Fitting a minibinder to an SRPBCC domain protein

A surface rich in carboxylates and threonine hydroxyls is comfortable in water, so a binder has to repay the cost of displacing that water. This is the problem posed by a site of strands and loops on an SRPBCC domain-containing protein from Larkinella knui.

Target sequence: MTPSDFTTTLLVDQSPDEVFNTINDVDRWWTENLHGTSHQLNDEFTVHFPGIHESTQKVVTLIPGQKIEWLVTESDLTRFQERQEWTGTTIQFDITSKGDKTELRFTHVGLVPDVQCYTSCTQGWTHFINGSLLHLFTTGKGNPGKSVAKSKTAMD

Starting minibinder, 64 residues long: MSEEARRRREEIERELRGLYPAALRLKLEARQKPPEERGEIMEAWRRTVARIRELIALLRALGQ

Folding the sequences together gives this model.
């Protein structure tokens, strides 16, 4: 990991196992516009933010209560000339007991300042990790991106 | 799935396992250079990612 990979840390009351299981329910905090599964080693899932971002993640590390790692196998960041800059990067969740709390360290290895999407992508991660996922831990409700079908319904 | 298709899938997956780290390494190595000197490395990265896309398409065809 280089010193410039995007990283952020949460400190929460849930146990390491609760944190681990909650992260794996990706549609509760990242986006409801998700196809595939993320609960077992080698599972693949694709997330879609219409007009903005599509990426496919493969679960390459899954250590209960300790670590989750996703390889980004495909990406299309449609607002940028270099549309595939997430491809080959990894997304890591490191879970550690800290007294009576649990620390979650989020790292996107390869998301560095030189990536075209860096500002937008790190703002997005801050929104979803420090906002949506943290809110899910503290209240039981996240703020994921909404499904395309639900978006159509909401526009009525 | 035929034995030939299974071998082809394994070959593709083996190549992909090398390509993803190579793509990441090329992007990280590019940052070691001034922006005006990154063209060759970025072109290598684009070829690597294009090969990844090609191989994923082949895997999808084999999974039919």
């Amino acid at each position: 990991m280089t010193p410039s990979d995007f990283t952020t840390t949460l400190l929460v009351d849930q146990s390491p196992d609760e944190v681990f299981n909650t992260i794996n329910d990706v549609d509760r905090w990242w986006t409801e516009n998700l196809h595939g599964t993320s609960h077992q080693l080698n599972d693949e899932f694709t997330v879609h933010f219409p007009g903005i971002h599509e990426s496919t993640q493969k679960v390459v590390t899954l250590i209960p209560g300790q670590k989750i790692e996703w390889l980004v196998t495909e990406s299309d960041l449609t607002r940028f000339q270099e549309r595939q800059e997430w491809t080959g990067t990894t997304i890591q969740f490191d879970i550690t007991s800290k007294g009576d709390k649990t620390e979650l360290r989020f790292t996107h290895v390869g998301l560095v300042p030189d990536v075209q999407c860096y500002t937008s992508c790190t703002q997005g991660w801050t929104h979803f990790i420090n906002g949506s996922l943290l809110h899910l831990f503290t209240t039981g409700k996240g703020n994921p991106g909404k499904s395309v079908a639900k978006s159509k319904t909401a526009m009525d | 799935m035929s034995e030939e298709a299974r071998r082809r899938r394994e070959e593709i997956e083996r190549e992909l396992r090398g390509l993803y780290p190579a793509a990441l390494r090329l992007k990280l190595e590019a940052r070691q250079k001034p922006p005006e000197e990154r063209g060759e490395i970025m072109e290598a990265w684009r070829r690597t990612v294009a090969r990844i896309r090609e191989l994923i398409a082949l895997l999808r065809a084999l999974g039919q």

The binder meets the target with two helices. Each step makes a substitution in the best binder so far, called the baseline. All the structures and effects on binding described here come from calculation, not experiment.

Step 1. What happens on changing glutamate 29 to leucine, in the binder's first helix?

Prediction: The variant scores about level with the baseline, which stays. Neither side chain makes lasting contact with the target, so the lost charge probably matters little at the interface.

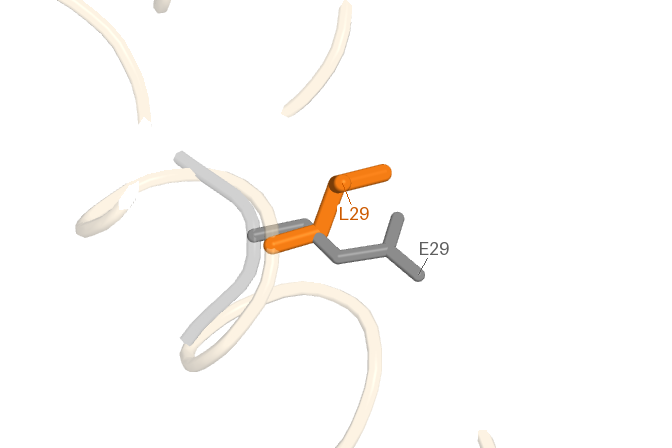
Glutamate 29 to leucine, with the old side chain gray and the new one orange; target residues, blue in other close-ups, are too distant to appear. Dashes in these pictures mark polar contacts in a single prediction; the text counts only contacts that most of the models share.

Step 2. What about tyrosine 20 to methionine, in the same helix?

Prediction: It scores far below the baseline. Binder Tyr20 rests against target Leu71, Thr73, Thr87 and Gly88 and hydrogen bonds to the Thr73 backbone. Methionine has neither ring nor hydroxyl, which may be why the model cannot place this variant reliably.

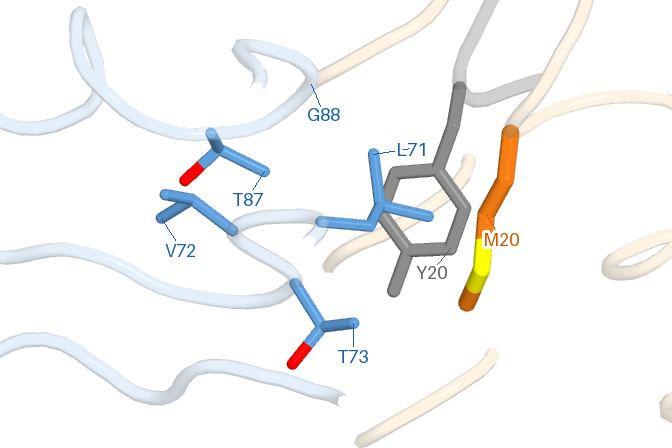
Tyrosine 20 to methionine, with target Leu71, Val72, Thr73, Thr87 and Gly88.

Step 3. In the second helix, how does arginine 60 to methionine fare?

Prediction: By the model, this design is less likely to bind. Binder Arg60 forms a salt bridge with target Glu74, whereas methionine finds no steady partner. The carboxylate appears to favor a polar neighbor, and arginine stays.

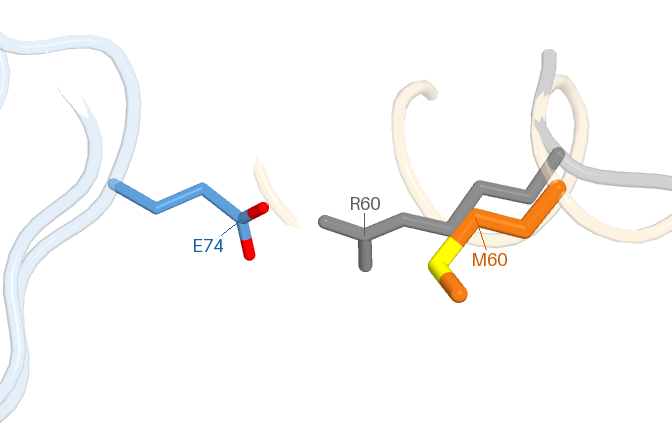
Arginine 60 to methionine, with target Glu74.

Step 4. What follows from changing isoleucine 52 to leucine, also in the second helix?

Prediction: The design scores below the baseline. Binder Ile52 sits against target Thr87, which leucine only grazes, and binder Tyr20 loses its contact with target Gly88. Moving the side chain's branch point may disturb the neighboring fit.

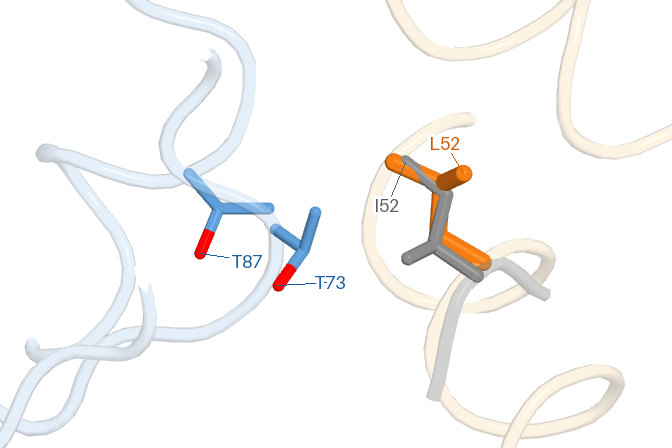
Isoleucine 52 to leucine, with target Thr73 and Thr87.

Step 5. How does the binder respond to tyrosine 20 to arginine?

Prediction: Binding becomes far less likely, by the model, and no dependable bound arrangement emerges. A flexible, charged chain is probably a poor replacement for the ring lying against target Leu71 and Thr73.

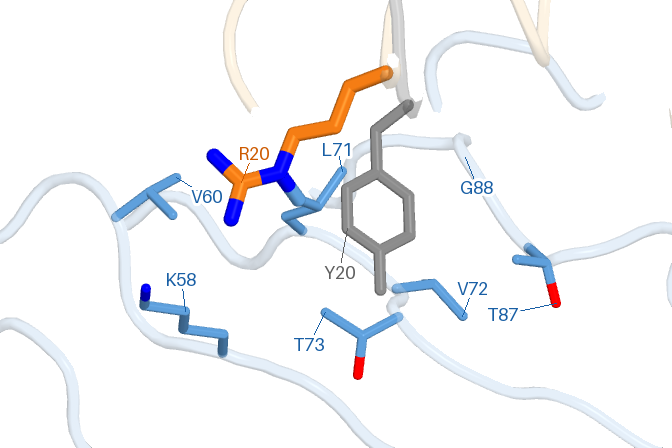
Tyrosine 20 to arginine, with target residues including Lys58, Leu71, Thr73 and Thr87.

Step 6. And tyrosine 20 to valine?

Prediction: This scores far below the baseline, again with the binder's placement uncertain. Valine is hydrophobic but presumably too short to span tyrosine's contacts, and its side chain cannot hydrogen bond to the backbone of target Thr73.

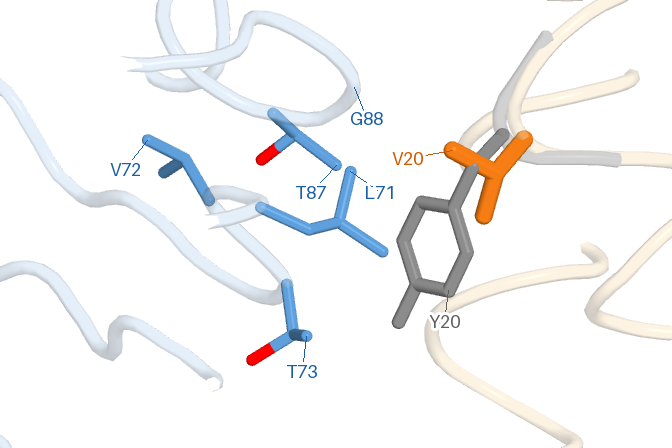
Tyrosine 20 to valine, overlaid on the baseline's pose, with target Leu71, Val72, Thr73, Thr87 and Gly88.

Step 7. What is the effect of isoleucine 52 to lysine?

Prediction: The model finds this variant far less likely to bind and gives it no trustworthy position. Where isoleucine lies against target Thr87, lysine may force a long, charged chain into a partly buried space. The starting design remains the baseline.

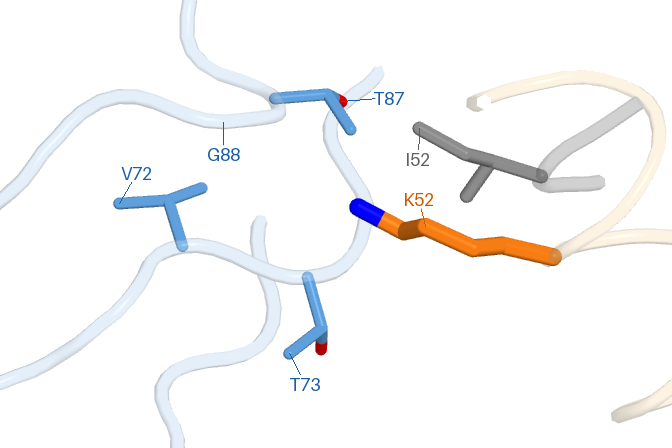
Isoleucine 52 to lysine, with target Val72, Thr73, Thr87 and Gly88.

Step 8. One turn along the second helix, what does isoleucine 56 to arginine do?

Prediction: It scores above the baseline. Isoleucine merely leans on target Glu74. Arginine keeps that contact, reaches target Thr73, and forms salt bridges with target Glu44 and Glu74. Giving this acidic patch a polar partner probably explains the gain, and Arg56 is carried forward.

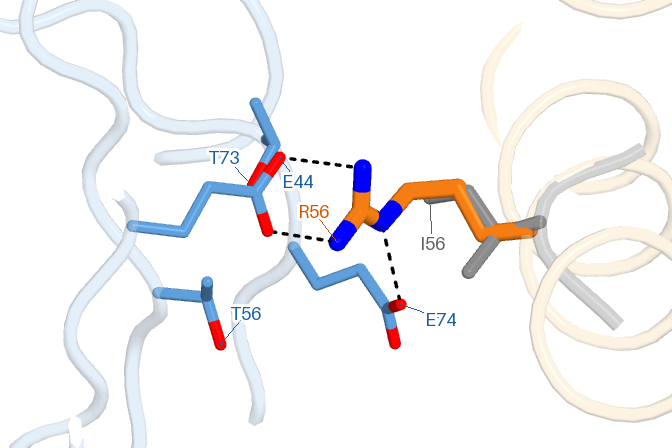
Isoleucine 56 to arginine, with target Glu44, Thr56, Thr73 and Glu74.

Step 9. Back in the first helix, what comes of arginine 31 to tyrosine?

Prediction: The design is more likely to bind, by the model. Arginine hydrogen bonds to target Ser4, touches Val112 and forms a salt bridge with Asp114. Tyrosine instead hydrogen bonds to target Glu85 and lies against loop residues Asp114 and Val115.

Nearby, binder Lys27 trades its salt bridge with target Glu85 for hydrogen bonds to the backbones of Glu85 and Gly110, and binder Leu28 gains contact with target Val112. The ring seems to seat this helix better against the loops. Tyr31 joins Arg56 in the baseline.

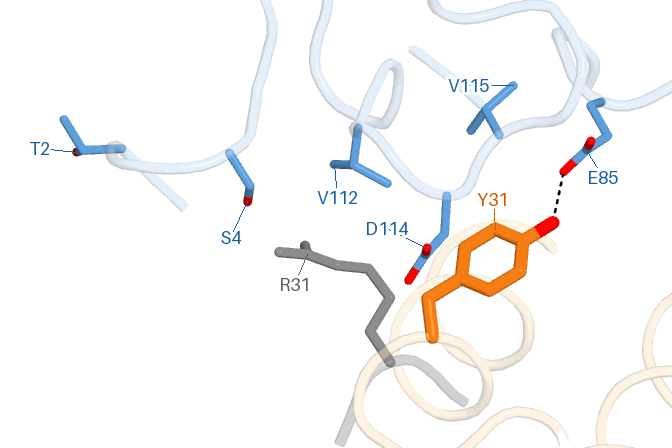
Arginine 31 to tyrosine, with target residues including Ser4, Glu85, Val112, Asp114 and Val115.

Step 10. How does arginine 53 to tyrosine fare, in the second helix?

Prediction: The two designs score about alike, so Arg53 stays. Arginine only brushes target Ser75 and Gln84. Tyrosine contacts target Glu74, Gln84 and Thr87, and hydrogen bonds to Thr87 and the Ser75 backbone. However, binder Trp45 loses contact with target Glu82, and binder Val49 with target Thr87, so gains and losses may cancel.

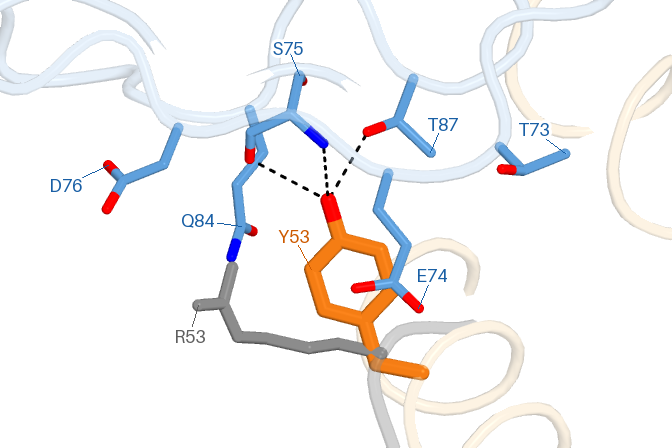
Arginine 53 to tyrosine, with target residues including Glu74, Ser75, Gln84 and Thr87.

Step 11. What about leucine 28 to methionine, in the first helix?

Prediction: Binding is about as likely as before, by the model. Methionine keeps leucine's contact with target Val112 and adds Gly110, without evident benefit. Leu28 is retained.

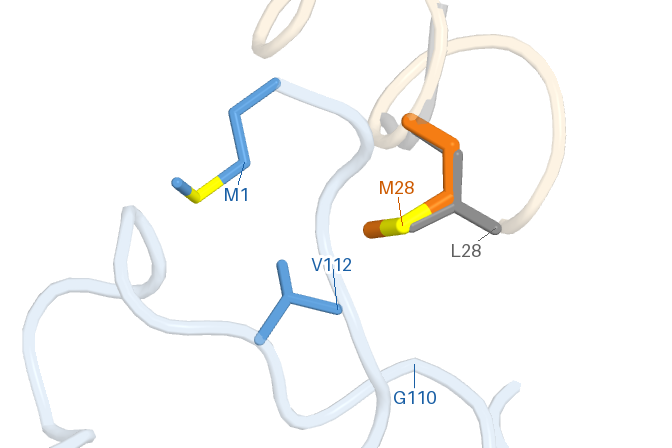
Leucine 28 to methionine, with target Met1, Gly110 and Val112.

Step 12. A turn earlier, what does leucine 24 to alanine do?

Prediction: It scores roughly level, and the baseline stands. Leucine rests on target Thr89, while alanine just skims Gly88. Binder Tyr20 loses target Thr87 and Gly88, and binder Lys27 swaps its bond to the backbone of target Glu85 for a salt bridge. Possibly in compensation, binder Tyr31 reaches target Val112 and binder Arg53 hydrogen bonds to the backbone of target Ser75.

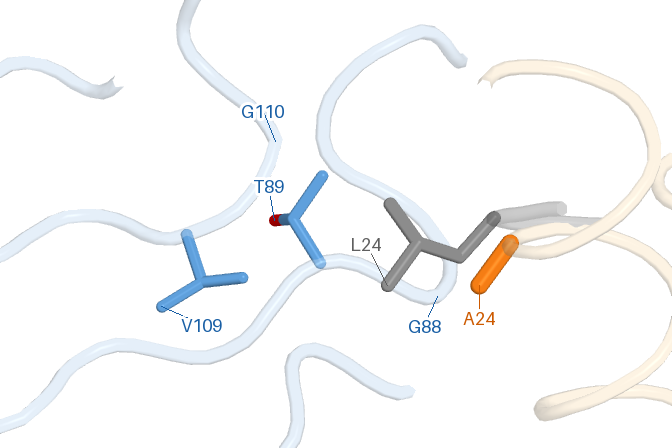
Leucine 24 to alanine, with target Gly88, Thr89, Val109 and Gly110.

Step 13. What happens with arginine 56 to phenylalanine?

Prediction: The variant scores below the baseline. The ring still lies against target Thr73 and Glu74, but the salt bridges to Glu44 and Glu74 are gone. Covering this acidic patch without offering a polar partner appears costly.

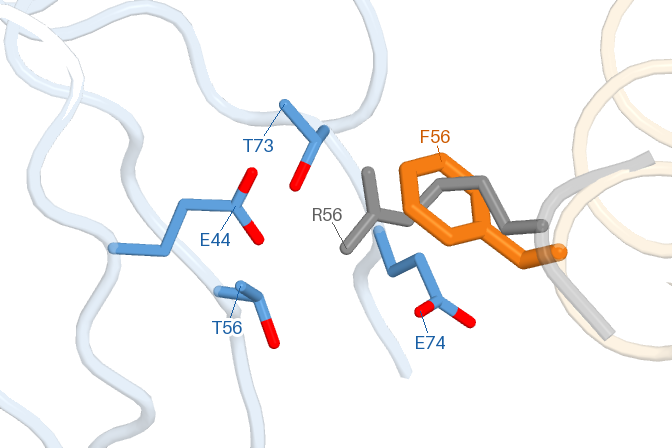
Arginine 56 to phenylalanine, with target Glu44, Thr56, Thr73 and Glu74.

Step 14. How does tyrosine 20 to isoleucine compare?

Prediction: By the model, it is far less likely to bind. Isoleucine holds on to target Leu71 and Thr73 but loses Thr87, Gly88 and the backbone hydrogen bond. A new bond from binder Arg53 to the backbone of target Ser75 does not make up for this. Hydrophobicity alone seems insufficient at position 20.

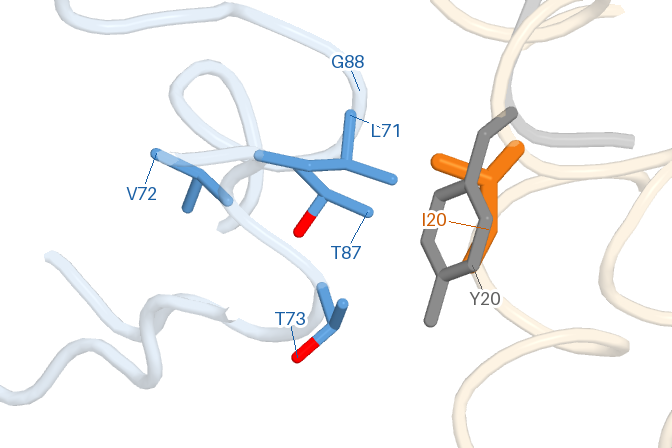
Tyrosine 20 to isoleucine, with target Leu71, Val72, Thr73, Thr87 and Gly88.

Step 15. What follows from arginine 56 to asparagine?

Prediction: This scores on a par with the baseline, which keeps Arg56. Asparagine gives up the salt bridges but touches target Glu74 and hydrogen bonds to the Thr73 backbone, while binder Tyr20 loses contact with target Thr87. A neutral hydrogen bonding group can apparently stand in for the charge.

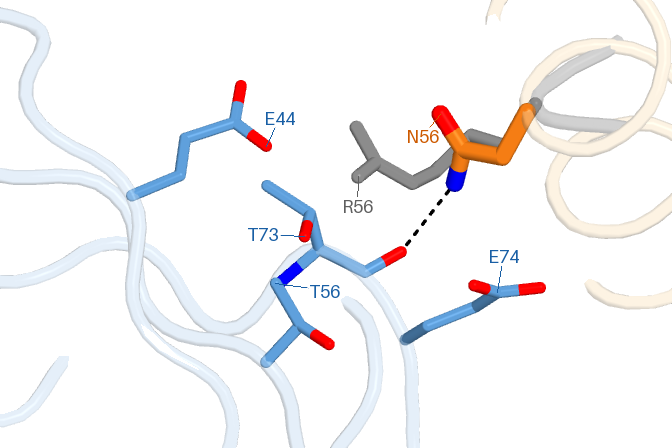
Arginine 56 to asparagine, with target Glu44, Thr56, Thr73 and Glu74.

Step 16. And isoleucine 52 to serine?

Prediction: The model rates binding about equally likely, and Ile52 stays. Serine hardly reaches target Thr87, so isoleucine's contact looks dispensable here. Leucine and lysine may have suffered from awkward shape or charge, though they were tried on an earlier baseline.

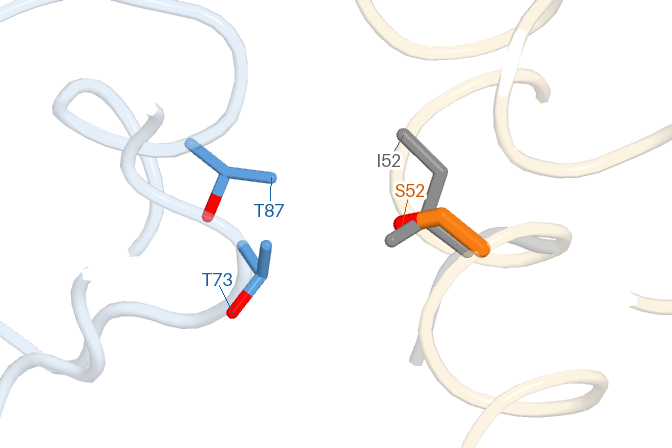
Isoleucine 52 to serine, with target Thr73 and Thr87.

Step 17. What is the effect of arginine 60 to histidine?

Prediction: The variant scores about even with the baseline and is not adopted. A hydrogen bond replaces the salt bridge to target Glu74, and binder Arg56 loses contact with target Thr73. Unlike methionine, histidine preserves a polar link, which may be enough.

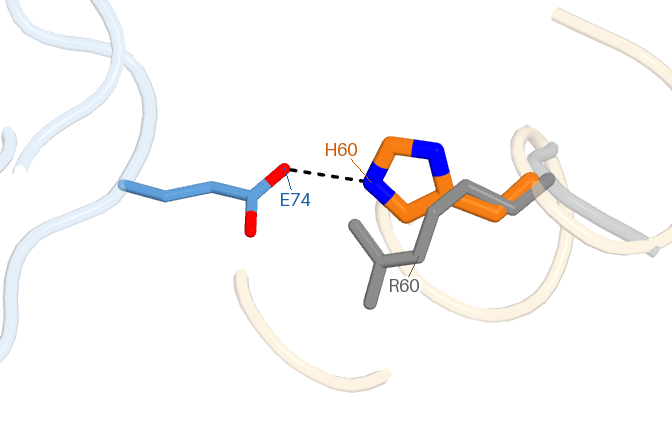
Arginine 60 to histidine, with target Glu74.

The best design overall combines isoleucine 56 to arginine with arginine 31 to tyrosine. It scores far above the start, and its interface is predicted with confidence.

Final sequence: MSEEARRRREEIERELRGLYPAALRLKLEAYQKPPEERGEIMEAWRRTVARIRELRALLRALGQ

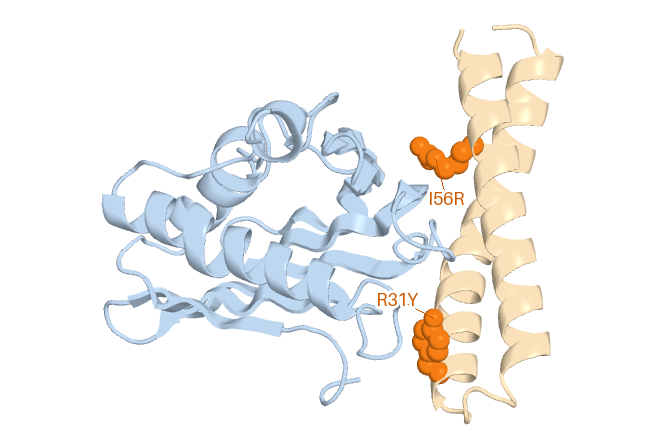
The final complex, with the target pale blue, the binder pale orange, and binder Tyr31 and Arg56 as orange spheres.

Against this target, the predictions favor tyrosine at binder position 20, covering target Leu71, Thr73, Thr87 and Gly88 and bonding to the backbone. They also favor tyrosine at 31 against the loops, and polar partners for the acidic patch around target Glu74: arginine or asparagine at binder position 56, and arginine or histidine at 60. Binder Lys27, Arg38, Trp45, Arg46 and Val49 also make contacts, but were never varied.

Binder positions 24, 28, 29 and 53 tolerate the substitutions tried, and extra contacts do not by themselves improve predicted binding. The model disfavors methionine, arginine, valine or isoleucine at 20, nonpolar side chains at 56 and 60, and leucine or especially lysine at 52, where isoleucine or serine will serve.